# Nanobody variants against a DUF4304 domain-containing protein

The target is a DUF4304 domain-containing protein from Spirosoma telluris.

Target sequence: MNSGNKFKWVYQSLEKVLRPFGYCTGRKGFWIKNTSNSCLLIEFRKPFYGGIDGKFTIVISVYYKTEGEVVDLKNMSFDRGHILNFGVRMLSDVPIDIESLMDMNSLVDFNERERSVETLLVSYVAPMLEKMDTISGLVEILNEQHNLKYHITTPLQNMIHNEGYSLDFD

Starting nanobody, numbered sequentially rather than by an antibody scheme: QVQLQESGGGLVQAGGSLRLSCAASGYEYNIQPMGWYRQAPGKEREFVAAIDIEGSTYYADSVKGRFTISRDNAKNTVYLQMNSLKPEDTAVYYCAAAVLFYEPFEYWGQGTQVTVSS

Folding the sequences together gives this model.
Amino acid sequence: MNSGNKFKWVYQSLEKVLRPFGYCTGRKGFWIKNTSNSCLLIEFRKPFYGGIDGKFTIVISVYYKTEGEVVDLKNMSFDRGHILNFGVRMLSDVPIDIESLMDMNSLVDFNERERSVETLLVSYVAPMLEKMDTISGLVEILNEQHNLKYHITTPLQNMIHNEGYSLDFD
Amino acid sequence: QVQLQESGGGLVQAGGSLRLSCAASGYEYNIQPMGWYRQAPGKEREFVAAIDIEGSTYYADSVKGRFTISRDNAKNTVYLQMNSLKPEDTAVYYCAAAVLFYEPFEYWGQGTQVTVSS
């Protein structure tokens, strides 16, 4: 089955709404914003053969820089990096039914789906990422988003502690 | 520098069960989709099961209803519970993982042998 065409609108929506926030295309399906503090990444992702069933997600990653670090997508250290990495289905307290939105086989009207994906990004994801650009903002978000604490690397946990913060993992 | 280590393989009679584990070493790594592939002698490596970062699971048709993939994110470990095993499931099972920027799977374990006798 050729699945590329049924997701073309997602690429178009992400491109449209992310560029005003300063994101640039790194390669197909990736949008990158490189700041003095971090590299912020947004990725469209299909499951494996699950893309045939119409499901997709948007994966968000934040790579926190150490002093003087120059970040390149090929040079990022995932085994030692200061990384938060999660999918939008993991967000809580968003007044959008993300499960239905990210399933093309759900009963959501197409125009409503397109508009709701754009609202999710513009009103929730992009502002959240602007807060997450700093460690203090990251801690604020992690205290609000209960599922995300399990998606930070050990180096990032150490960085949070070294800056004087602690997280409650229950 | 991510390393994947499979365990739990072995010899089992048809109708039996096995539980495979795959531990990711290098405590600093946040692993995205993890999964299992298998390869029987003389055949191409084939997809078995996967679990994505959000916990959604995917299965090859040949194993649906018999195999269950799960993950413990705190331990960076993925499991494959294999029930109602058949001789056709005999293969080397490989753990695989993807990272942020690479699809499909980039990292592979060394494999663990599963042998199902009739």

Nothing here was measured; all structures and effects on binding are model predictions.

## Phe101Leu

Binder Phe101, in CDR3, rests against target Phe30, Leu41, Leu73 and Phe78, and its backbone hydrogen-bonds to target Arg27. Should I prioritize Phe101Leu when choosing binders to make?

Prediction: No particular reason; expected binding is about the same, and the starting design remains the parent.

Leucine keeps target Phe30 and Phe78 and adds Glu43, but loses the other contacts. A smaller hydrophobic side chain apparently serves this patch adequately.

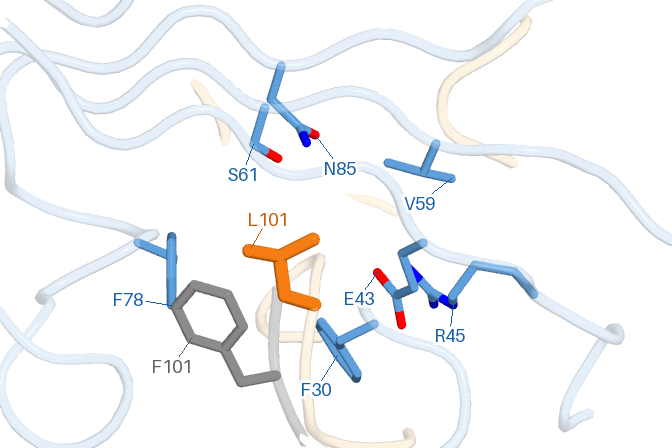
Phe101Leu with the old side chain in gray, the new one in orange, and target residues including Phe30, Glu43 and Phe78 in blue. Only one of the repeated predictions is pictured each time, with dashes for its possible hydrogen bonds; the discussion ignores those that don't recur across predictions.

## Ile53Val + Glu103Val

Binder Ile53 (CDR2) touches target Val59, Asn85 and Phe86. Binder Glu103 (CDR3) forms a salt bridge with target Arg45 but lies near the like-charged Glu43. Is this variant predicted to bind more tightly than the parent?

Prediction: No, far less tightly. The parent stays.

The model cannot place it reliably. Trimming hydrophobic contact and putting valine among charged residues could each contribute.

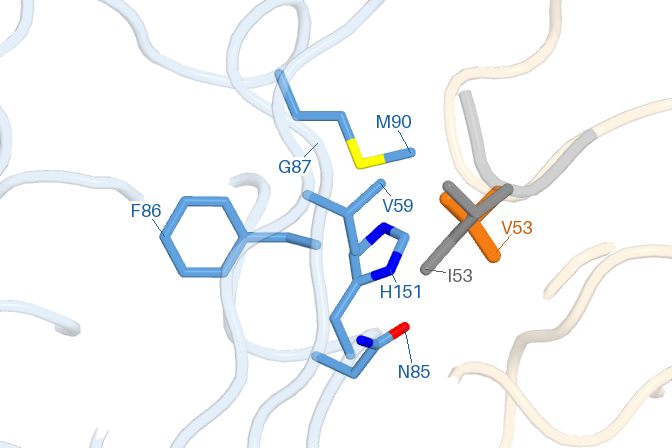
Ile53Val near target Val59, Asn85 and Phe86.

## Glu54Ile + Leu100Gly

Binder Glu54 (CDR2) lies against target Gly87 and Met90, hydrogen-bonds to Thr57 and the backbone of Val88 and Arg89, and forms a salt bridge with Arg89. Binder Leu100 (CDR3) touches target Ser61, Phe78 and Asn85. Is this pair likely to harm binding?

Prediction: Yes, likely very harmful. The parent is retained.

No dependable complex emerges. Isoleucine cannot make glutamate's polar bonds, and glycine removes leucine's side chain altogether; either loss might be responsible.

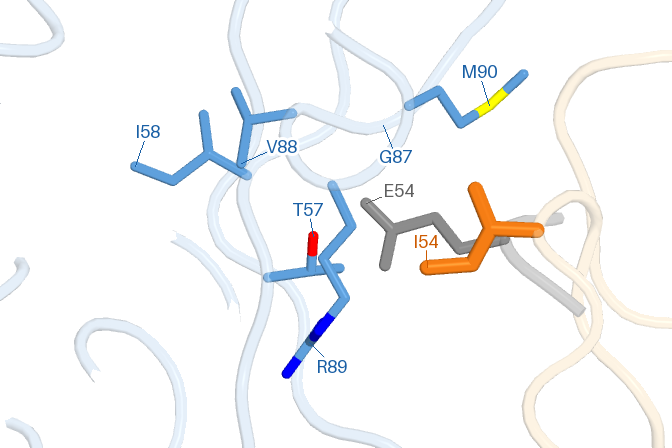
Glu54Ile, overlaid on the parent's pose, near target Thr57, Val88 and Arg89.

## Asn30Ile + Ile31Leu

In CDR1, binder Asn30 hydrogen-bonds to the backbone of target His151, while binder Ile31 has no consistent contact. Which direction does predicted binding move?

Prediction: Nowhere; it stays about flat, so neither change is kept.

Binder Ile30 now touches target Thr153. Binder Leu31 touches target His151 and makes a backbone hydrogen bond to Asn85. These gains may offset the losses, which include binder Glu103's salt bridge.

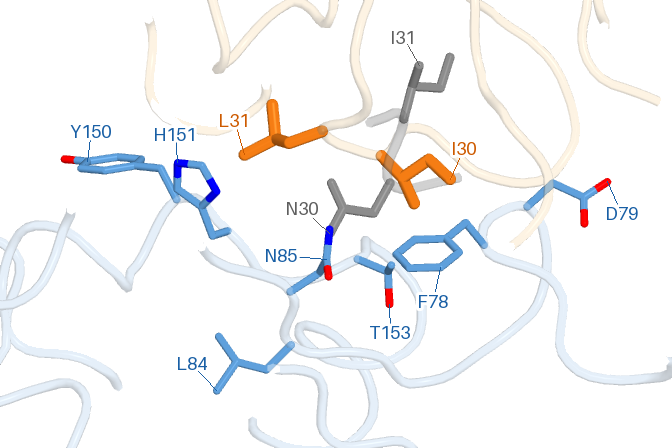
Asn30Ile + Ile31Leu near target Asn85, His151 and Thr153.

## Tyr29Glu + Phe101Leu

Binder Tyr29 (CDR1) only grazes target Phe78 and Thr153, while binder Phe101 occupies the patch around target Phe30 and Leu41. How does the variant's predicted affinity compare with the parent's?

Prediction: It falls short, and the parent stays.

Its placement is uncertain. Since Phe101Leu alone was neutral, suspicion falls on Tyr29Glu or the combination. A negative charge may suit this spot poorly.

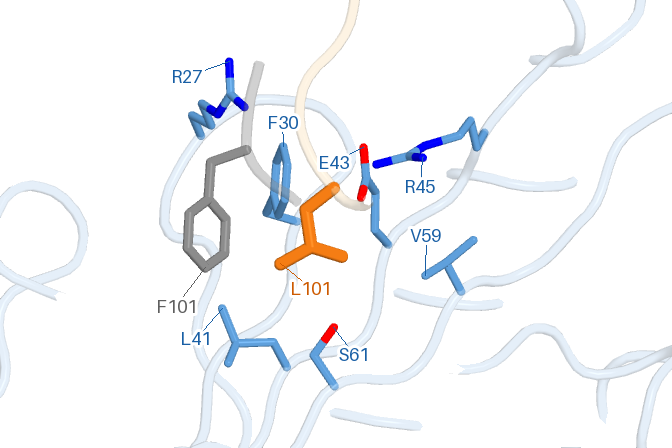
Phe101Leu, overlaid on the parent's pose, near target Arg27, Phe30 and Leu41.

## Tyr27Phe + Glu54Gln

Binder Tyr27 (CDR1) brushes target Thr154, and binder Glu54 holds its polar network around target Thr57 and Arg89. Should I prioritize this pair?

Prediction: No, deprioritize it; expected binding falls sharply. The parent stands.

The model finds no convincing arrangement. Glutamine keeps glutamate's shape but cannot form the salt bridge, a plausible cause, although the lost tyrosine hydroxyl cannot be ruled out.

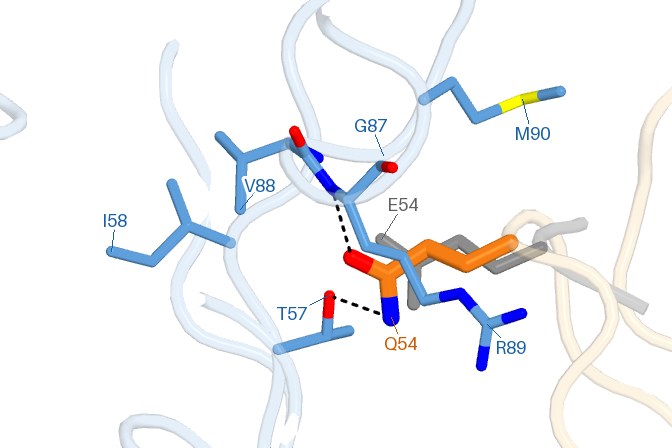
Glu54Gln near target Thr57, Val88 and Arg89.

## Pro33Asp + Pro104Arg

Binder Pro33 (CDR1) rests on target Phe48, and binder Pro104 (CDR3) makes no lasting contact. Is this variant predicted to bind more tightly than the parent?

Prediction: Yes, far more tightly. It becomes the new parent.

Binder Asp33 forms a salt bridge with target Arg45, lies against Phe48 and Tyr49, and hydrogen-bonds to Tyr49. Binder Glu103 gives up its own bridge to that arginine, and binder Arg104 only skims target Phe48. Aspartate's short, charged side chain looks well matched, but replacing either proline may also relax a loop, so the credit remains with the pair.

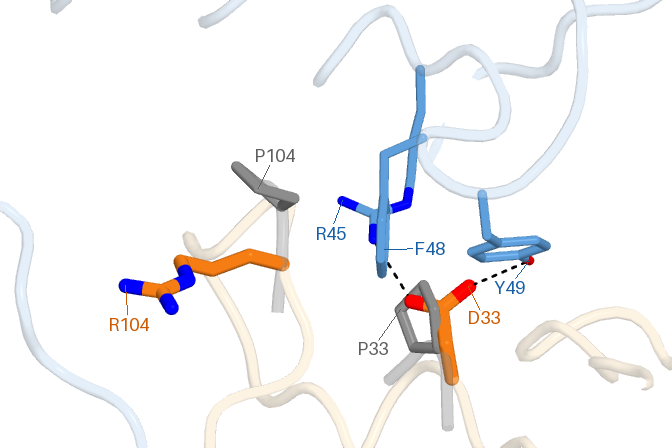
Pro33Asp + Pro104Arg near target Arg45, Phe48 and Tyr49.

## Tyr102Glu

Binder Tyr102 (CDR3) makes only glancing contact with target Arg45, Phe48 and Asp79. Is Tyr102Glu likely to harm binding?

Prediction: No, likely beneficial. The change is carried forward.

The backbone of binder Glu102 hydrogen-bonds to target Arg45. Binder Tyr29 gains contact with target Gly81 and Pro155 and a backbone hydrogen bond to Asn85, while binder Phe101 loses its bond to target Arg27. Removing a bulky ring may let the loops settle more favorably.

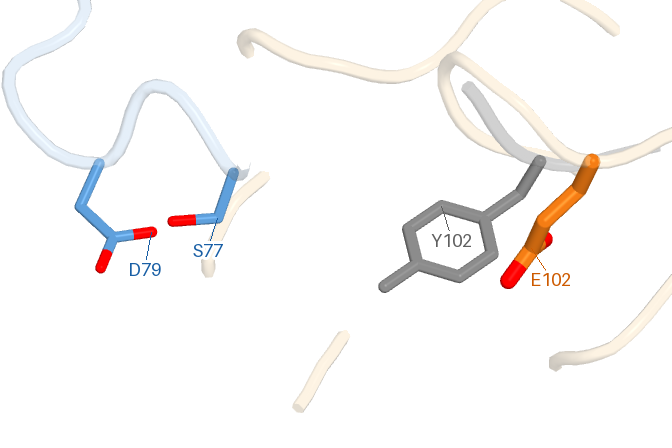
Tyr102Glu near target Ser77 and Asp79.

## Tyr29His + Tyr58Phe

Binder Tyr29 lies against target Gly81, Thr153 and Pro155, with its backbone bonded to Asn85. Binder Tyr58 (CDR2) touches target Pro47 and Tyr49. Which direction does predicted binding move?

Prediction: Nowhere much; the parent is kept.

Both new rings preserve these contacts, and binder Phe58 adds target Ile52. Neither tyrosine hydroxyl seems essential here.

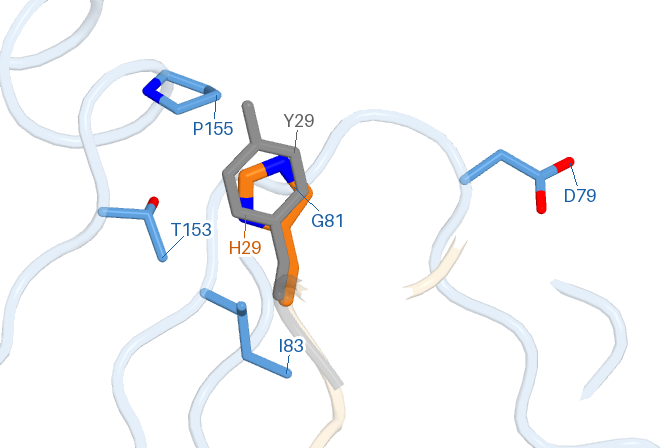
Tyr29His near target Gly81, Thr153 and Pro155.

## Glu102Trp

Binder Glu102 engages target Arg45 through a backbone hydrogen bond. How does Glu102Trp compare with the parent in predicted affinity?

Prediction: It falls far short and is dropped.

The binder shifts, and tryptophan merely brushes target Arg27 and Arg45. The backbone bond disappears, along with the contacts binder Tyr29 had gained. As with the original tyrosine, a large ring seems to obstruct the preferred fit.

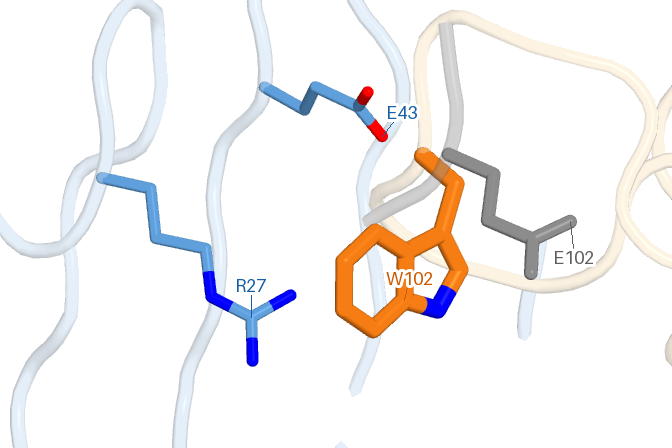
Glu102Trp near target Arg27 and Glu43.

## Glu102Lys

This change reverses the charge of binder Glu102, whose backbone bonds to target Arg45. Should I prioritize it?

Prediction: No particular reason; expected binding is essentially unchanged. Glu102 stays.

Lysine keeps the backbone bond, while binder Glu103 gains a hydrogen bond to the backbone of target Lys46 and contact with Phe48. Position 102 therefore appears to favor a flexible, nonaromatic side chain of either charge.

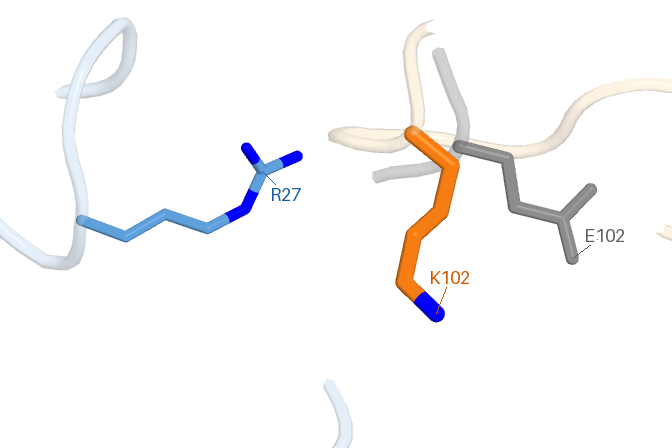
Glu102Lys near target Arg27.

## Glu54Leu + Val99Gln

Binder Glu54 still bonds to target Thr57, Val88 and Arg89, whereas binder Val99 (CDR3) has only marginal contact with target Arg45. Is this variant predicted to bind more tightly than the parent?

Prediction: No, far less tightly. The parent remains.

No trustworthy binding geometry is found. Leucine cannot sustain the polar network, and the result echoes the earlier Glu54 replacements, though each came with another change.

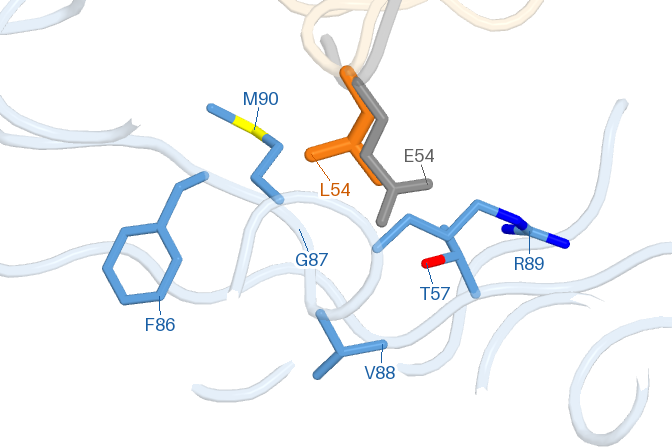
Glu54Leu, overlaid on the parent's pose, near target Thr57, Val88 and Arg89.

## Tyr29Phe + Asp33Ser

Binder Tyr29 contacts target Gly81, Asn85, Thr153 and Pro155. Binder Asp33 pairs with target Arg45 and sits against Phe48 and Tyr49. Are these changes likely to harm binding?

Prediction: Yes, likely harmful. Neither is kept.

Binder Ser33 retains only the hydrogen bond to target Tyr49, and binder Phe29 is left grazing target Asp79. Binder Asn73 also loses a hydrogen bond to target His151. Both the missing salt bridge and the loosened contacts at position 29 could matter.

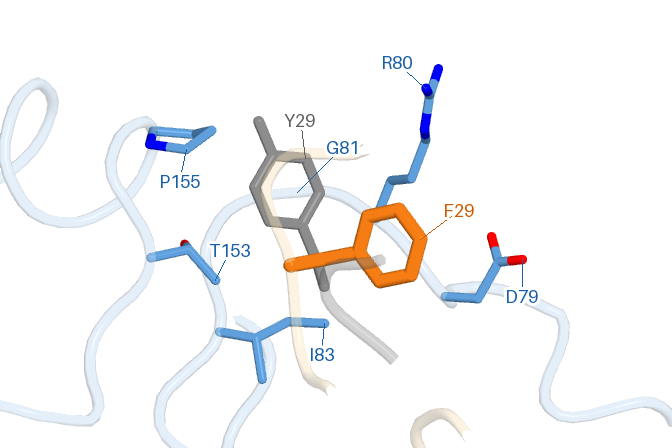
Tyr29Phe near target Asp79, Gly81, Thr153 and Pro155.

## Asp33Tyr + Phe101Tyr

Binder Asp33 bonds to target Arg45 and Tyr49, while binder Phe101 now touches target Arg27, Phe30, Leu41 and Met76. Which direction does predicted binding move?

Prediction: Steeply downward. The parent stays.

The binder repositions. Its Tyr33 touches target Arg45, Phe48 and Tyr49 without aspartate's polar bonds. Its Tyr101 touches target Phe30, Leu41 and Phe78 and makes a backbone bond to Arg27. Binder Tyr29 loses much of its contact. Bulk replacing charge at 33, or a hydroxyl entering a hydrophobic patch at 101, may explain the drop.

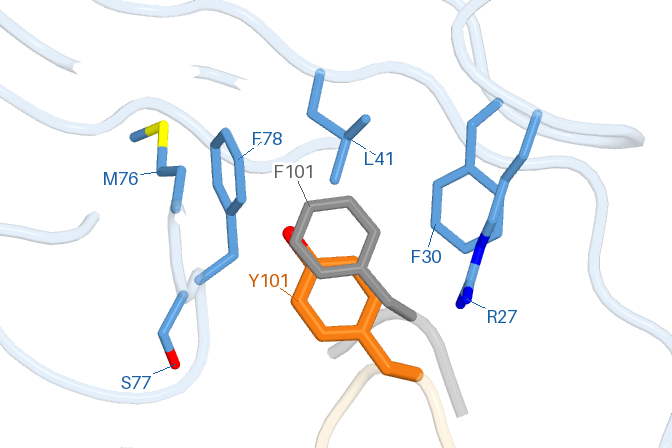
Phe101Tyr near target Arg27, Phe30, Leu41 and Phe78.

## Asp33Trp + Arg104Phe

Binder Asp33 engages target Arg45, Phe48 and Tyr49, and binder Arg104 lightly touches target Phe48. How does this variant's predicted affinity compare with the parent's?

Prediction: It falls well short and is set aside.

The model cannot settle on a complex. Tryptophan removes the salt bridge and probably crowds the site, although Arg104Phe may contribute. Neighboring aromatic residues on a target do not guarantee room for more rings.

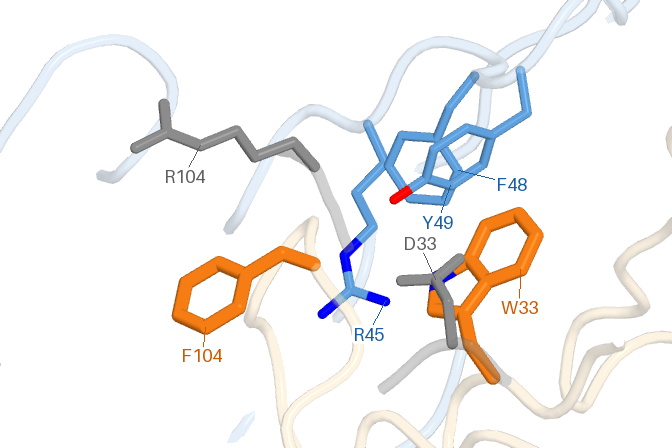
Asp33Trp + Arg104Phe near target Arg45, Phe48 and Tyr49.

## Ile31Leu + Glu103Lys

Binder Ile31 has no regular contact, and binder Glu103 sits near the negatively charged target Glu43. Should I prioritize this pair?

Prediction: Yes, prioritize it; expected binding rises. This variant becomes the parent.

Binder Lys103 hydrogen-bonds to the backbone of target Phe44. Binder Leu31 brushes target Asn85, which binder Leu100 now contacts, while binder Tyr29 loses its bond there. Relief of charge repulsion is a plausible explanation, especially with binder Asp33 already pairing with target Arg45, but neither change was tried alone.

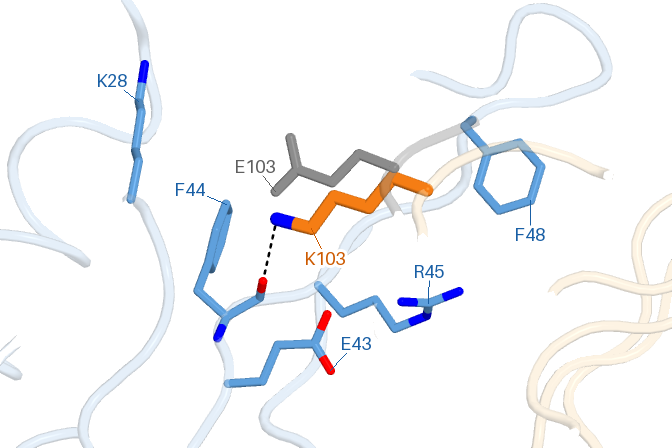
Glu103Lys near target Glu43, Phe44 and Arg45.

## Tyr58Phe + Phe101Asn

Binder Tyr58 touches target Pro47, Tyr49 and Ile52. Binder Phe101 nestles among target Phe30, Leu41, Ser61, Met76 and Phe78. Is this variant predicted to bind more tightly than the parent?

Prediction: No, less tightly. The parent is retained.

Binder Phe58 trades target Ile52 for Lys55. Binder Asn101 gains hydrogen bonds to target Arg27 and Met76 but loses Leu41, Ser61 and Phe78. Because Tyr58Phe was tolerated in an earlier pair, reduced hydrophobic contact at 101 is the likelier cause.

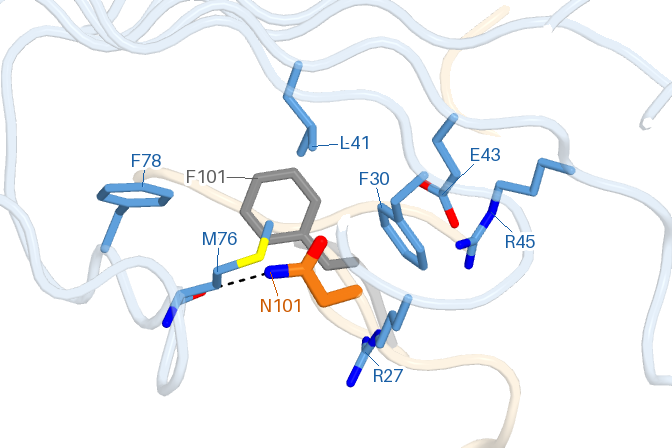
Phe101Asn near target Arg27, Phe30, Leu41 and Met76.

## Leu100Trp + Phe105Met

In CDR3, binder Leu100 touches target Ile83 and Asn85, and binder Phe105 lies against target Phe48 and Tyr49. Is this pair likely to harm binding?

Prediction: Yes, likely harmful. The parent stays.

Binder Trp100 reaches target Leu41, Ser61, Phe78 and Ile83 and hydrogen-bonds to Ser61, but leaves Asn85. Binder Met105 keeps the old contacts. The contacts do not explain the decline.

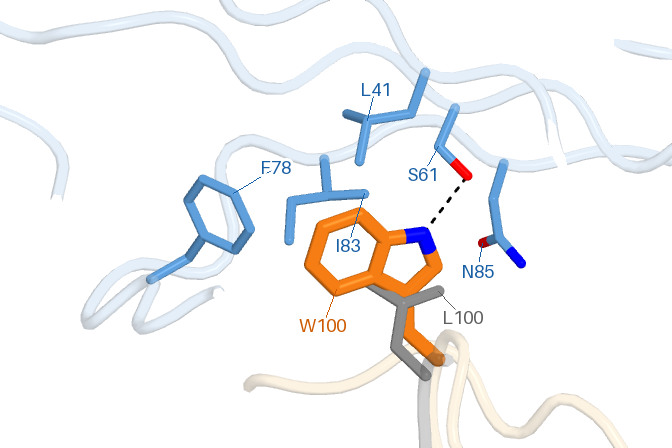
Leu100Trp near target Leu41, Ser61, Phe78 and Ile83.

## The resulting design

The best design carries Ile31Leu + Pro33Asp + Tyr102Glu + Glu103Lys + Pro104Arg. It is predicted to bind far better than the starting nanobody, through a confidently modelled interface.

Final sequence: QVQLQESGGGLVQAGGSLRLSCAASGYEYNLQDMGWYRQAPGKEREFVAAIDIEGSTYYADSVKGRFTISRDNAKNTVYLQMNSLKPEDTAVYYCAAAVLFEKRFEYWGQGTQVTVSS

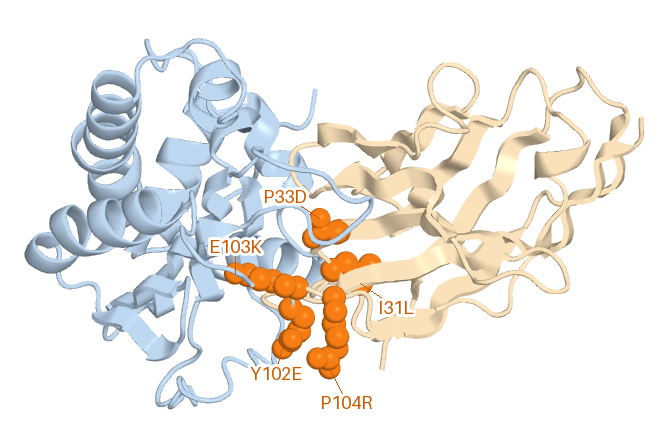
The final complex, with the target in pale blue, the binder in pale orange and side chains that differ from the start as orange spheres.

## What this target wants

The predictions favor acidic side chains at binder positions 33 and 54: aspartate facing target Arg45 and Tyr49, and glutamate facing target Thr57, Arg89 and the nearby backbone. Every variant that replaces either acid fares worse, though always alongside another change.

In CDR3, they favor phenylalanine or leucine at binder position 101, against the hydrophobic patch around target Phe30 and Phe78. Position 102 suits a flexible glutamate or lysine, with its backbone bonded to target Arg45. Lysine at 103 appears to suit the neighborhood of target Glu43, and leucine at 100 is worth retaining.

Rings at binder positions 58 and 105 cover the target loop from Pro47 to Tyr49, while tyrosine or histidine at 29 rests on target Thr153 and Pro155.

The predictions argue against aromatic bulk at binder position 102 and, less directly, against large rings at 33, a negative charge at 29, polar groups at 101, and glycine or tryptophan at 100. Extra contacts alone do not ensure better predicted binding.